# Varying a minibinder against uridine kinase

Our target is uridine kinase from *Deinococcus radiodurans*.

Here is its sequence: MSGPGTPFVIGVAGGSGSGKTTVTRRVIETVGREGVAVLNQDNYYRDQSDIPFESRLHTNYDHPAAFDWALLREQLDALLAGVPIEMPEYDFTQHTRAAHTTRVLPGRVVVLEGFFALYDEELRSRMGLKVFVDADADVRFIRRLLRDTQERGRTPESVIEQYLGFVRPMHLSFVEPTKRYADVIIPHGGMNEPALDMLAARIRVMAQRD

And here is our starting minibinder: SPMTPAEKAEFRENVRNAVKFMEKLARENPDAKPVIDQFIADAKKTRDYAQLMKAFEKLYDDLSAAGAYDFIGMLIDMMR

Here is the predicted structure of the unmutated complex.
């Protein structure tokens, strides 16, 4: 007899401080936690420090954004096939992959969230909906400044220097151009309740299997 | 598609900021300095964000090939 259909995949991209997590939270609220699998792209940074150079095998899709795209594609495909995965975790304090993983069960909806969620063409081809959360750059910077000074022990001067010298050039080079792939652009980030309501209504239909 | 003169000026400012920052990081990270210096040279030659993207991609590849994993980790932490 019929089982559930192929899960509905949503890609959620946007710059640091854009409010991407608010979109993911709304999907969970709409579908129910048990129906949603969440892949956080920040967990998929390569573990270069623990692998000898000769043993690090690259796929055809190895891009220098430091992400393990092959693993991410493999694990998305596993979720789409109804197979639980062991999602990696990245330890940003030790700058390496953590020793433990997070078990992710298949759901009716899969959310892939990250700065570069819309960067990879193969991942995009699996998405039924591509969302770009577009908050103003000054708002995103202010949110980053507050977070980094309050939670990460950074000085305001260092946050500004890192933003102008690395974060912004990377965003303009890798993140902003992917906006053209979005099906939906949500201006004002998580504060755009009408856009979030419209998104929720669409997701409810796409996830409906009653 | 071609950038407007204002967009070119903004692009050049962003490249200048990246170069200045990487010059600082090169001084602070002697083991990574040769690779960072090559990025600096490459970035100065770029004319648009697509070329700058390729320079950043090469920077990562070269740092990885040099085994500069602590430095890669620091850059990753800056992005999040």

Every structure and binding outcome that follows is computed, not measured.

## Trial 1

We begin with binder mutations N17L, Y69A and L75G. N17 rests on target L164, Y69 on target Q48, S49 and R56, and L75 on target F166.

Together they make predicted binding far weaker, so the starting design remains our best so far, the incumbent. The variant has no reliable pose to inspect, though stripping two large side chains and putting glycine in a helix are plausible costs.

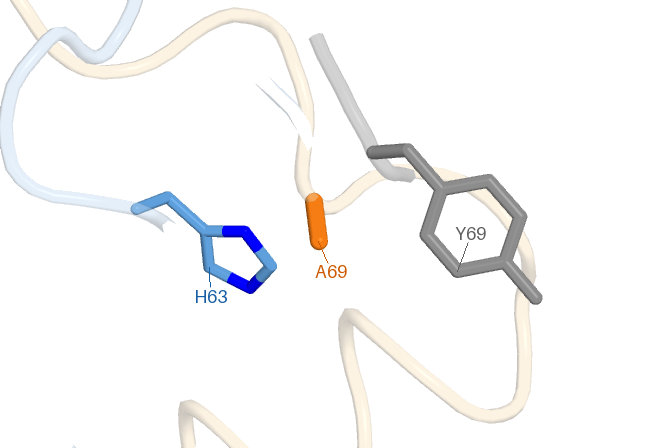
Y69A near target H63, with the old binder laid onto the new pose, the old side chain gray, the new one orange and the target blue. The close-ups each come from a single predicted structure, whose polar contacts are dashed; some don't hold up in repeat predictions, and the text doesn't count them.

## Trial 2

Now take N17L, M53S and R80D. Binder N17 touches target L164, M53 meets target Y119 and F174, and the terminal R80 lies against target F92 and the like-charged R152.

The predicted binding verdict: much worsened. D80 forms a salt bridge with target R152 but sits near the target's acidic D42, while S53 loses target Y119. Either drawback could contribute.

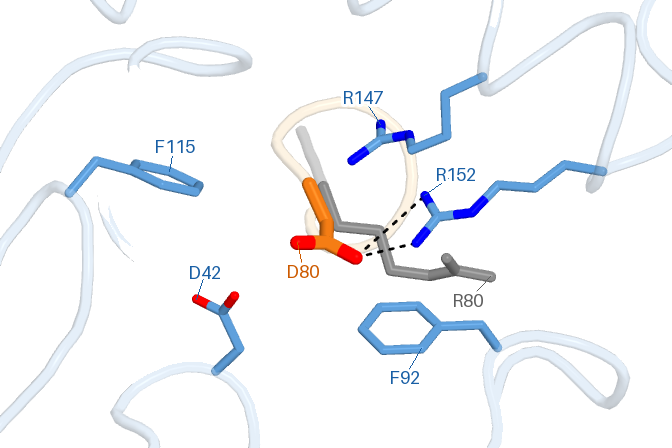
R80D among target D42, F92, R147 and R152.

## Trial 3

Next come K24N, S64L and Y69W. Binder K24 forms a salt bridge with target E161, while S64 and Y69 both engage target Q48 and R56.

If we make these mutations, the binder is expected to hold about as strongly, so the incumbent stays. N24 loses the salt bridge and L64 only grazes the target, but W69 hydrogen-bonds to target Q48 and packs along that loop. Gains and losses may cancel.

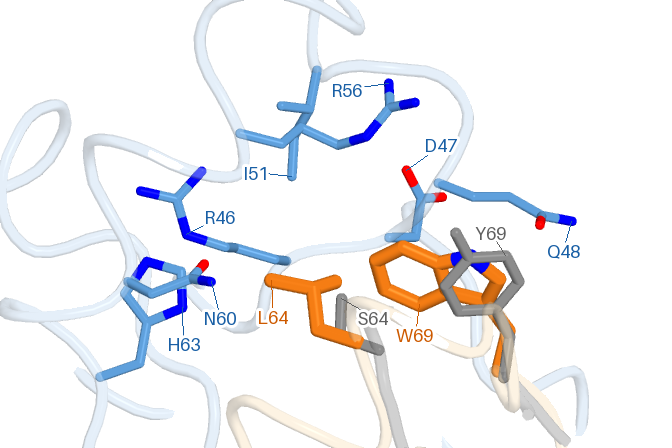
Y69W and S64L beside target R46, D47, Q48 and R56.

## Trial 4

Consider M53E, I76P and M78I. Binder M53 touches target Y119 and F174, I76 sits among target Y45, A66, Y90 and F92, and M78 meets target R144, Q162 and F166.

The binder bearing these is predicted to stick far worse than the incumbent, and it cannot be placed with confidence. Proline may disrupt its fourth helix, and glutamate may suit the aromatic patch poorly, but we cannot separate the effects.

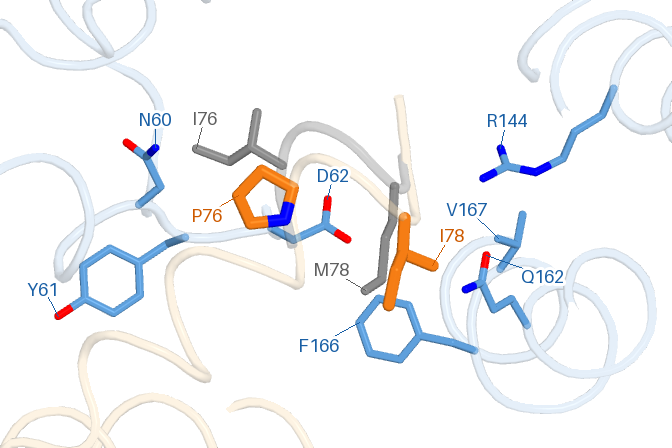
M78I and I76P with target Y61, R144, Q162 and F166.

## Trial 5

Here we have A18L, E57Y and R80W. Binder A18 skims the target near P169, E57 hydrogen-bonds to target Y119, and R80 leans on target F92 and R152.

With these in place, predicted binding falls sharply. All three new side chains find contacts, yet binder M22 and F56 both lose target F166. Perhaps the added bulk disturbs the hydrophobic center of the interface.

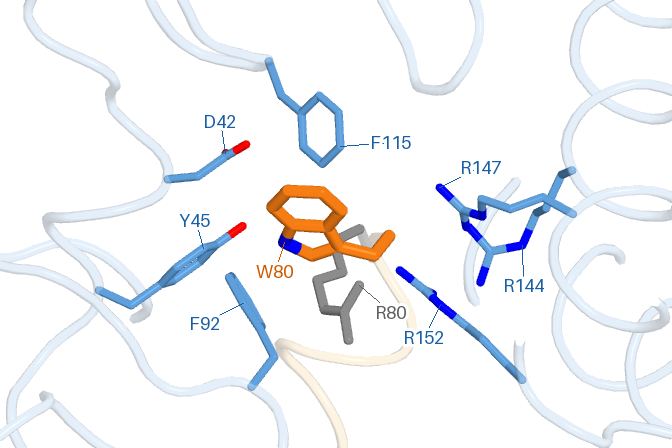
R80W among target D42, F92, R144 and R147.

## Trial 6

We turn to S64G and I76V. Binder S64 hydrogen-bonds to target Q48 and R56, and I76 nestles against target Y45, A66, Y90 and F92.

This variant's computed binding outperforms the incumbent, and we carry both mutations forward. G64 merely brushes target Y61, while V76 keeps target Y45 and F92. Smaller residues may ease the fit, but the contacts do not explain the gain.

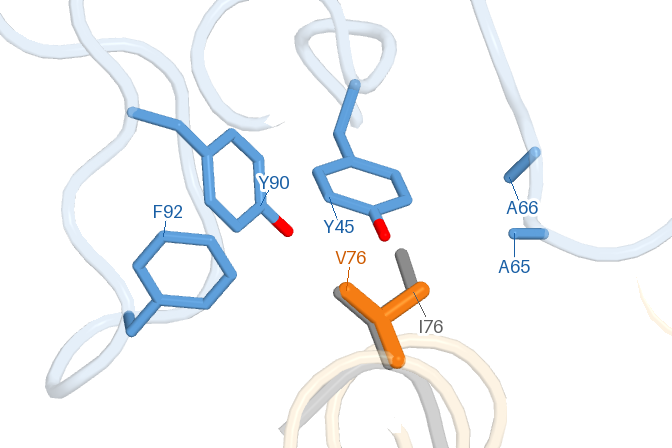
I76V beside target Y45, A66, Y90 and F92.

## Trial 7

What about I72H with R80E? Binder I72 grazes target A66, while R80 touches target F92, F115 and R152.

The pair makes predicted binding far weaker, with no dependable pose. As in trial 2, an acid at position 80 might be repelled by target D42, but again it does not arrive alone.

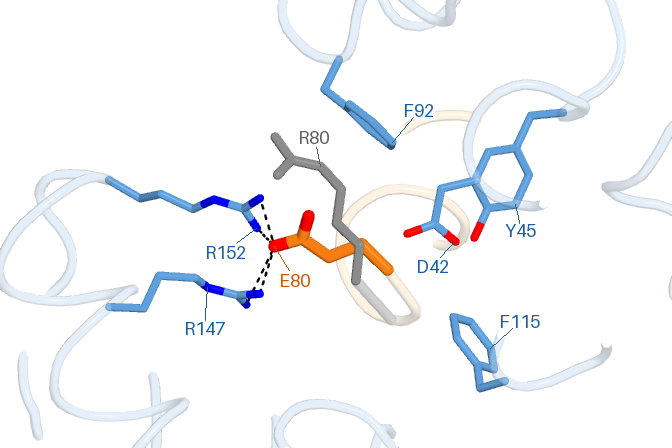
R80E with target D42, F92, R147 and R152.

## Trial 8

Now a single mutation, D77E. Binder D77, on the fourth helix, forms a salt bridge with target R154.

The predicted binding verdict: slightly improved, so E77 joins the incumbent. It preserves the salt bridge and adds a hydrogen bond to target H95, probably because glutamate carries the same charge one carbon farther.

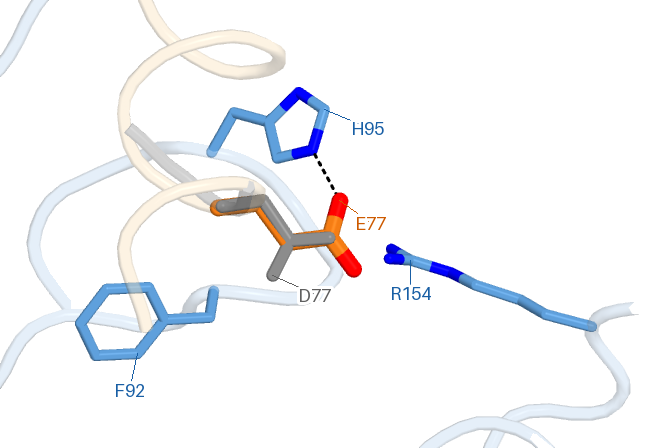
D77E beside target F92, H95 and R154.

## Trial 9

Next are M22S and Y49W. Binder M22 lies against target F166, and Y49 against target L172.

If we make both changes, the binder is predicted to hold much less strongly. W49 adds target P169, but S22 scarcely reaches target F166. Losing methionine's nonpolar cover is a likely cost, even though other binder residues now touch that ring.

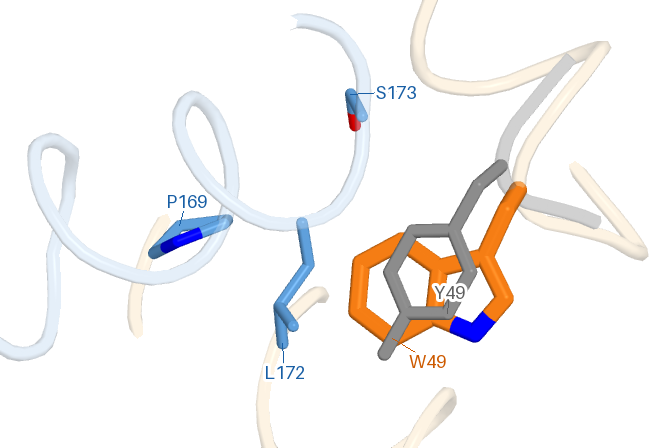
Y49W beside target P169, L172 and S173.

## Trial 10

Take R80M alone. Binder R80 rests on target F92, close to the positive charge of target R152.

The binder bearing R80M is predicted to stick far worse than the incumbent. Methionine keeps the F92 contact, but the pose shifts, and binder E57 loses its hydrogen bond to target Y119. Removing the repulsion apparently is not enough; this side chain may also help position the binder.

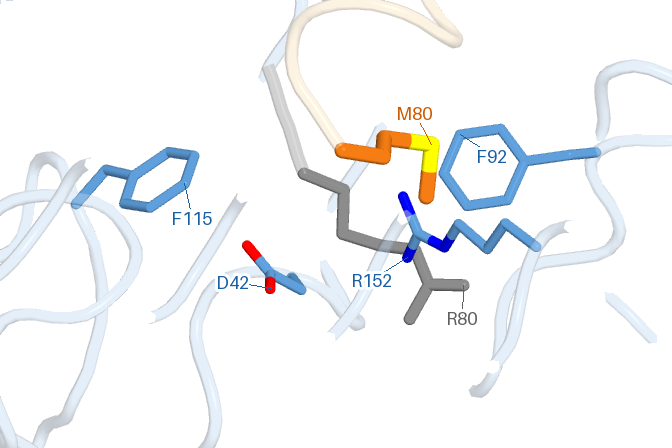
R80M among target D42, F92, F115 and R152.

## Trial 11

Now we combine M53R, E57I and R80H. Binder M53 touches target S173 and F174, E57 meets target Y119 and F174, and R80 rests on target F92.

With these in place, predicted binding rises, and all three enter the incumbent. R53 hydrogen-bonds to the backbone of target S173, and I57 packs against target D62, H63 and F174. H80 settles among target D42, Y45, F92 and F115, hydrogen-bonding to Y45. A compact, polar, largely neutral ring plausibly suits this pocket, although this trial cannot assign the credit.

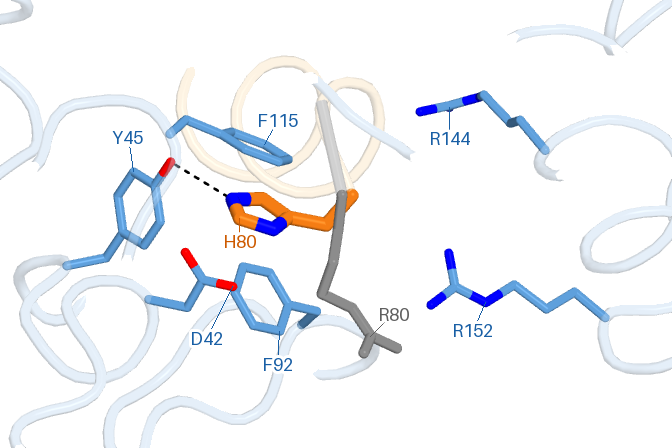
R80H among target D42, Y45, F92 and F115.

## Trial 12

On the binder's first helix, we try N14D. N14 hydrogen-bonds to target R168.

The variant's predicted binding parallels the incumbent, which we keep. D14 forms a salt bridge with R168, but binder E10 loses its own, so we seem only to exchange partners.

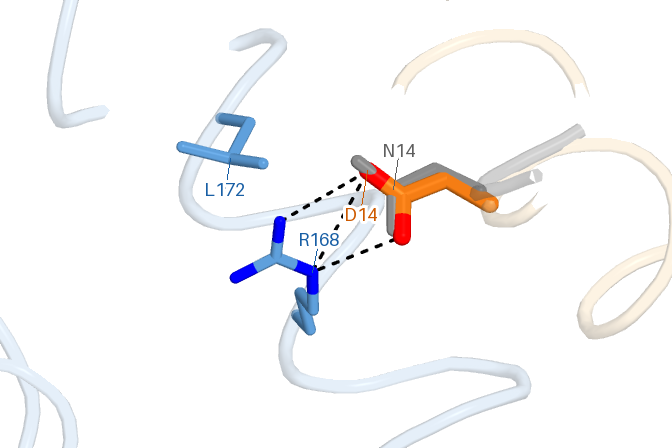
N14D beside target R168 and L172.

## Trial 13

One helical turn along comes N17F. Binder N17 lies against target L164.

N17F makes essentially no difference to predicted binding and is not kept. Phenylalanine touches the same leucine, suggesting that this spot offers little extra to a larger, nonpolar side chain.

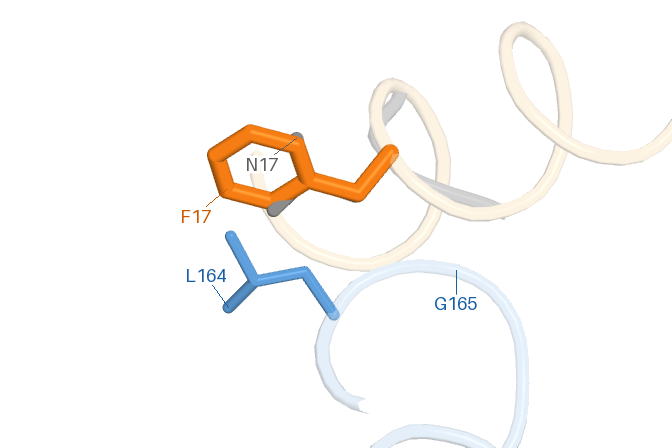
N17F beside target L164 and G165.

## Trial 14

Consider N14M, N17I and Y69G. These binder positions contact target R168, L164 and Q48, respectively.

The predicted binding verdict: steady, and the incumbent stands. M14 turns to target P169, I17 stays on L164, and G69 hardly reaches Q48. In this setting, neither the asparagine's hydrogen bond nor the tyrosine ring appears essential.

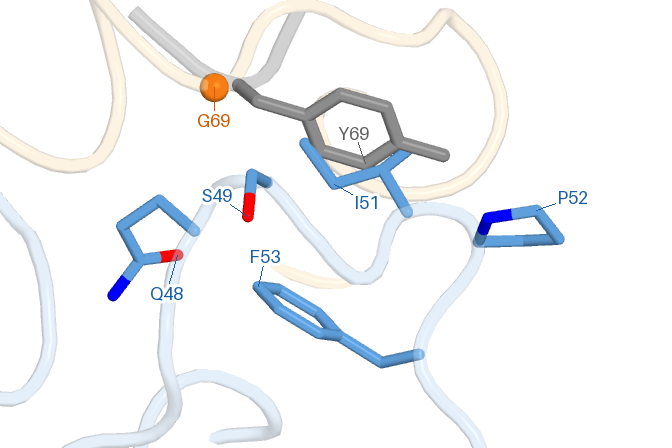
Y69G near target Q48, S49 and I51.

## Trial 15

Here N17I comes with R53N. Binder N17 touches target L164, while R53 meets target Y119 and F174 and hydrogen-bonds to the backbone of target S173.

If we make these mutations, the binder is expected to hold about as strongly, so neither is adopted. I17 retains L164, and N53 retains both F174 and the hydrogen bond, which may be why the shorter residue suffices.

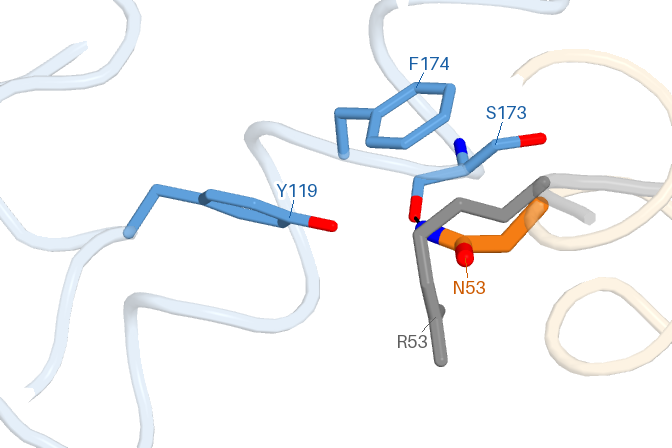
R53N beside target Y119, S173 and F174.

## Trial 16

Next, L75M and M79Y. Binder L75 touches target F166, and M79 fits among target F115, F166 and M170.

The binder bearing both is predicted to stick about as well as the incumbent, which stays. M75 keeps F166, and Y79 additionally reaches target F116 and V167. This hydrophobic patch seems to accept the larger ring without rewarding it.

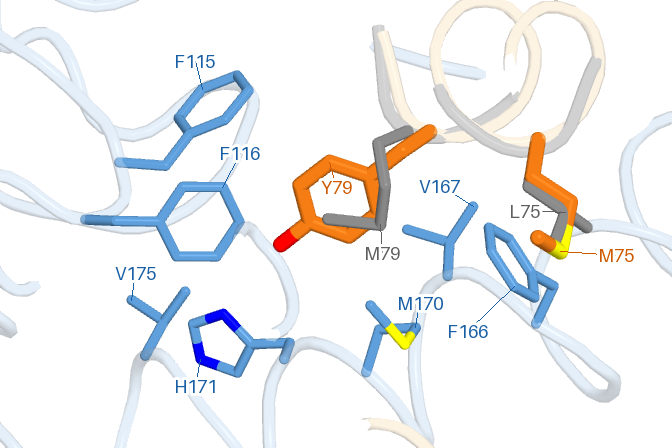
M79Y and L75M among target F115, F116, F166, V167 and M170.

## Trial 17

Now take R53M, D70S and E77D. Binder R53 engages target Y119, S173 and F174, D70 brushes target H95, and E77 meets target F92, H95 and R154.

With these in place, predicted binding falls. M53 keeps only F174, S70 has no stable contact, and D77 holds its salt bridge but loses the hydrogen bond to H95. That loss agrees with trial 8, though the missing bond to S173 may matter too.

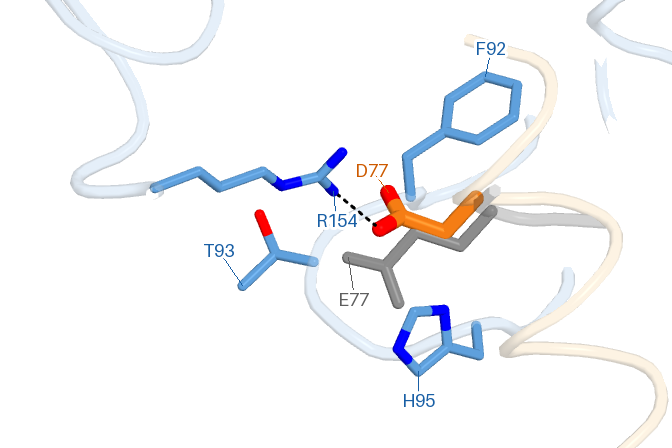
E77D beside target F92, H95 and R154.

## Trial 18

We move to I72E. Binder I72, on the fourth helix, leans on target Q48.

The variant's computed binding parallels the incumbent, so isoleucine stays. E72 keeps that contact and adds a hydrogen bond to Q48, whose value may be offset by the cost of drawing a charge out of water.

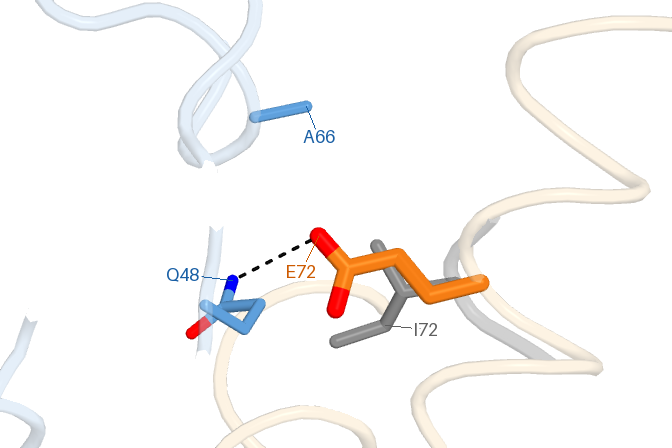
I72E beside target Q48 and A66.

## Trial 19

Consider H80R. Binder H80 sits among target D42, Y45, F92 and F115, with a hydrogen bond to Y45.

H80R makes predicted binding weaker, so histidine stays. Of those partners, arginine keeps only F92, and it brings positive charge back beside target R152. This isolates histidine's advantage, which probably comes from closer packing, the hydrogen bond and less repulsion.

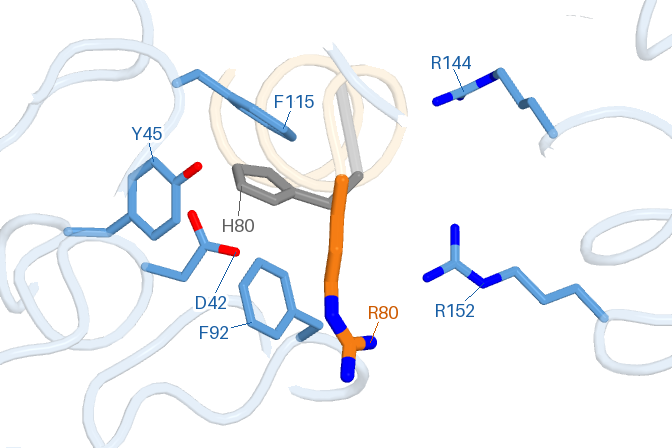
H80R among target D42, Y45, F92 and R152.

## What this target wants

The best design is the incumbent from trial 11, carrying M53R, E57I, S64G, I76V, D77E and R80H. Its interface is confidently modelled, and its predicted binding is far better than the start's.

Here is its sequence: SPMTPAEKAEFRENVRNAVKFMEKLARENPDAKPVIDQFIADAKKTRDYAQLRKAFIKLYDDLGAAGAYDFIGMLVEMMH

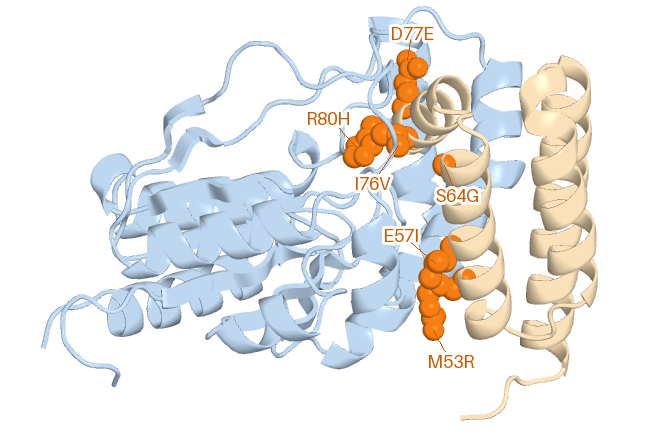
The final complex, with the target pale blue, the binder pale orange and side chains that differ from the start as orange spheres.

The predictions favor a nonpolar center, with binder F21, M22, F56, L75, M78 and M79 gathered around target F166. At binder position 80, they prefer histidine to arginine, and arginine to methionine. They slightly favor glutamate over aspartate at 77, where it bonds with both target H95 and R154.

Less certainly, because these mutations come in groups, they favor a side chain at binder position 53 that donates a hydrogen bond to target S173, along with isoleucine at 57, glycine at 64 and valine at 76. Binder positions 14, 17, 69 and 72 appear tolerant, and new contacts there bring no clear predicted gain.

As for what to avoid, the poorest combinations caution against thinning the cover over target F166, putting proline or glycine at binder positions 76 or 75, respectively, and ending the chain with an acidic residue or tryptophan.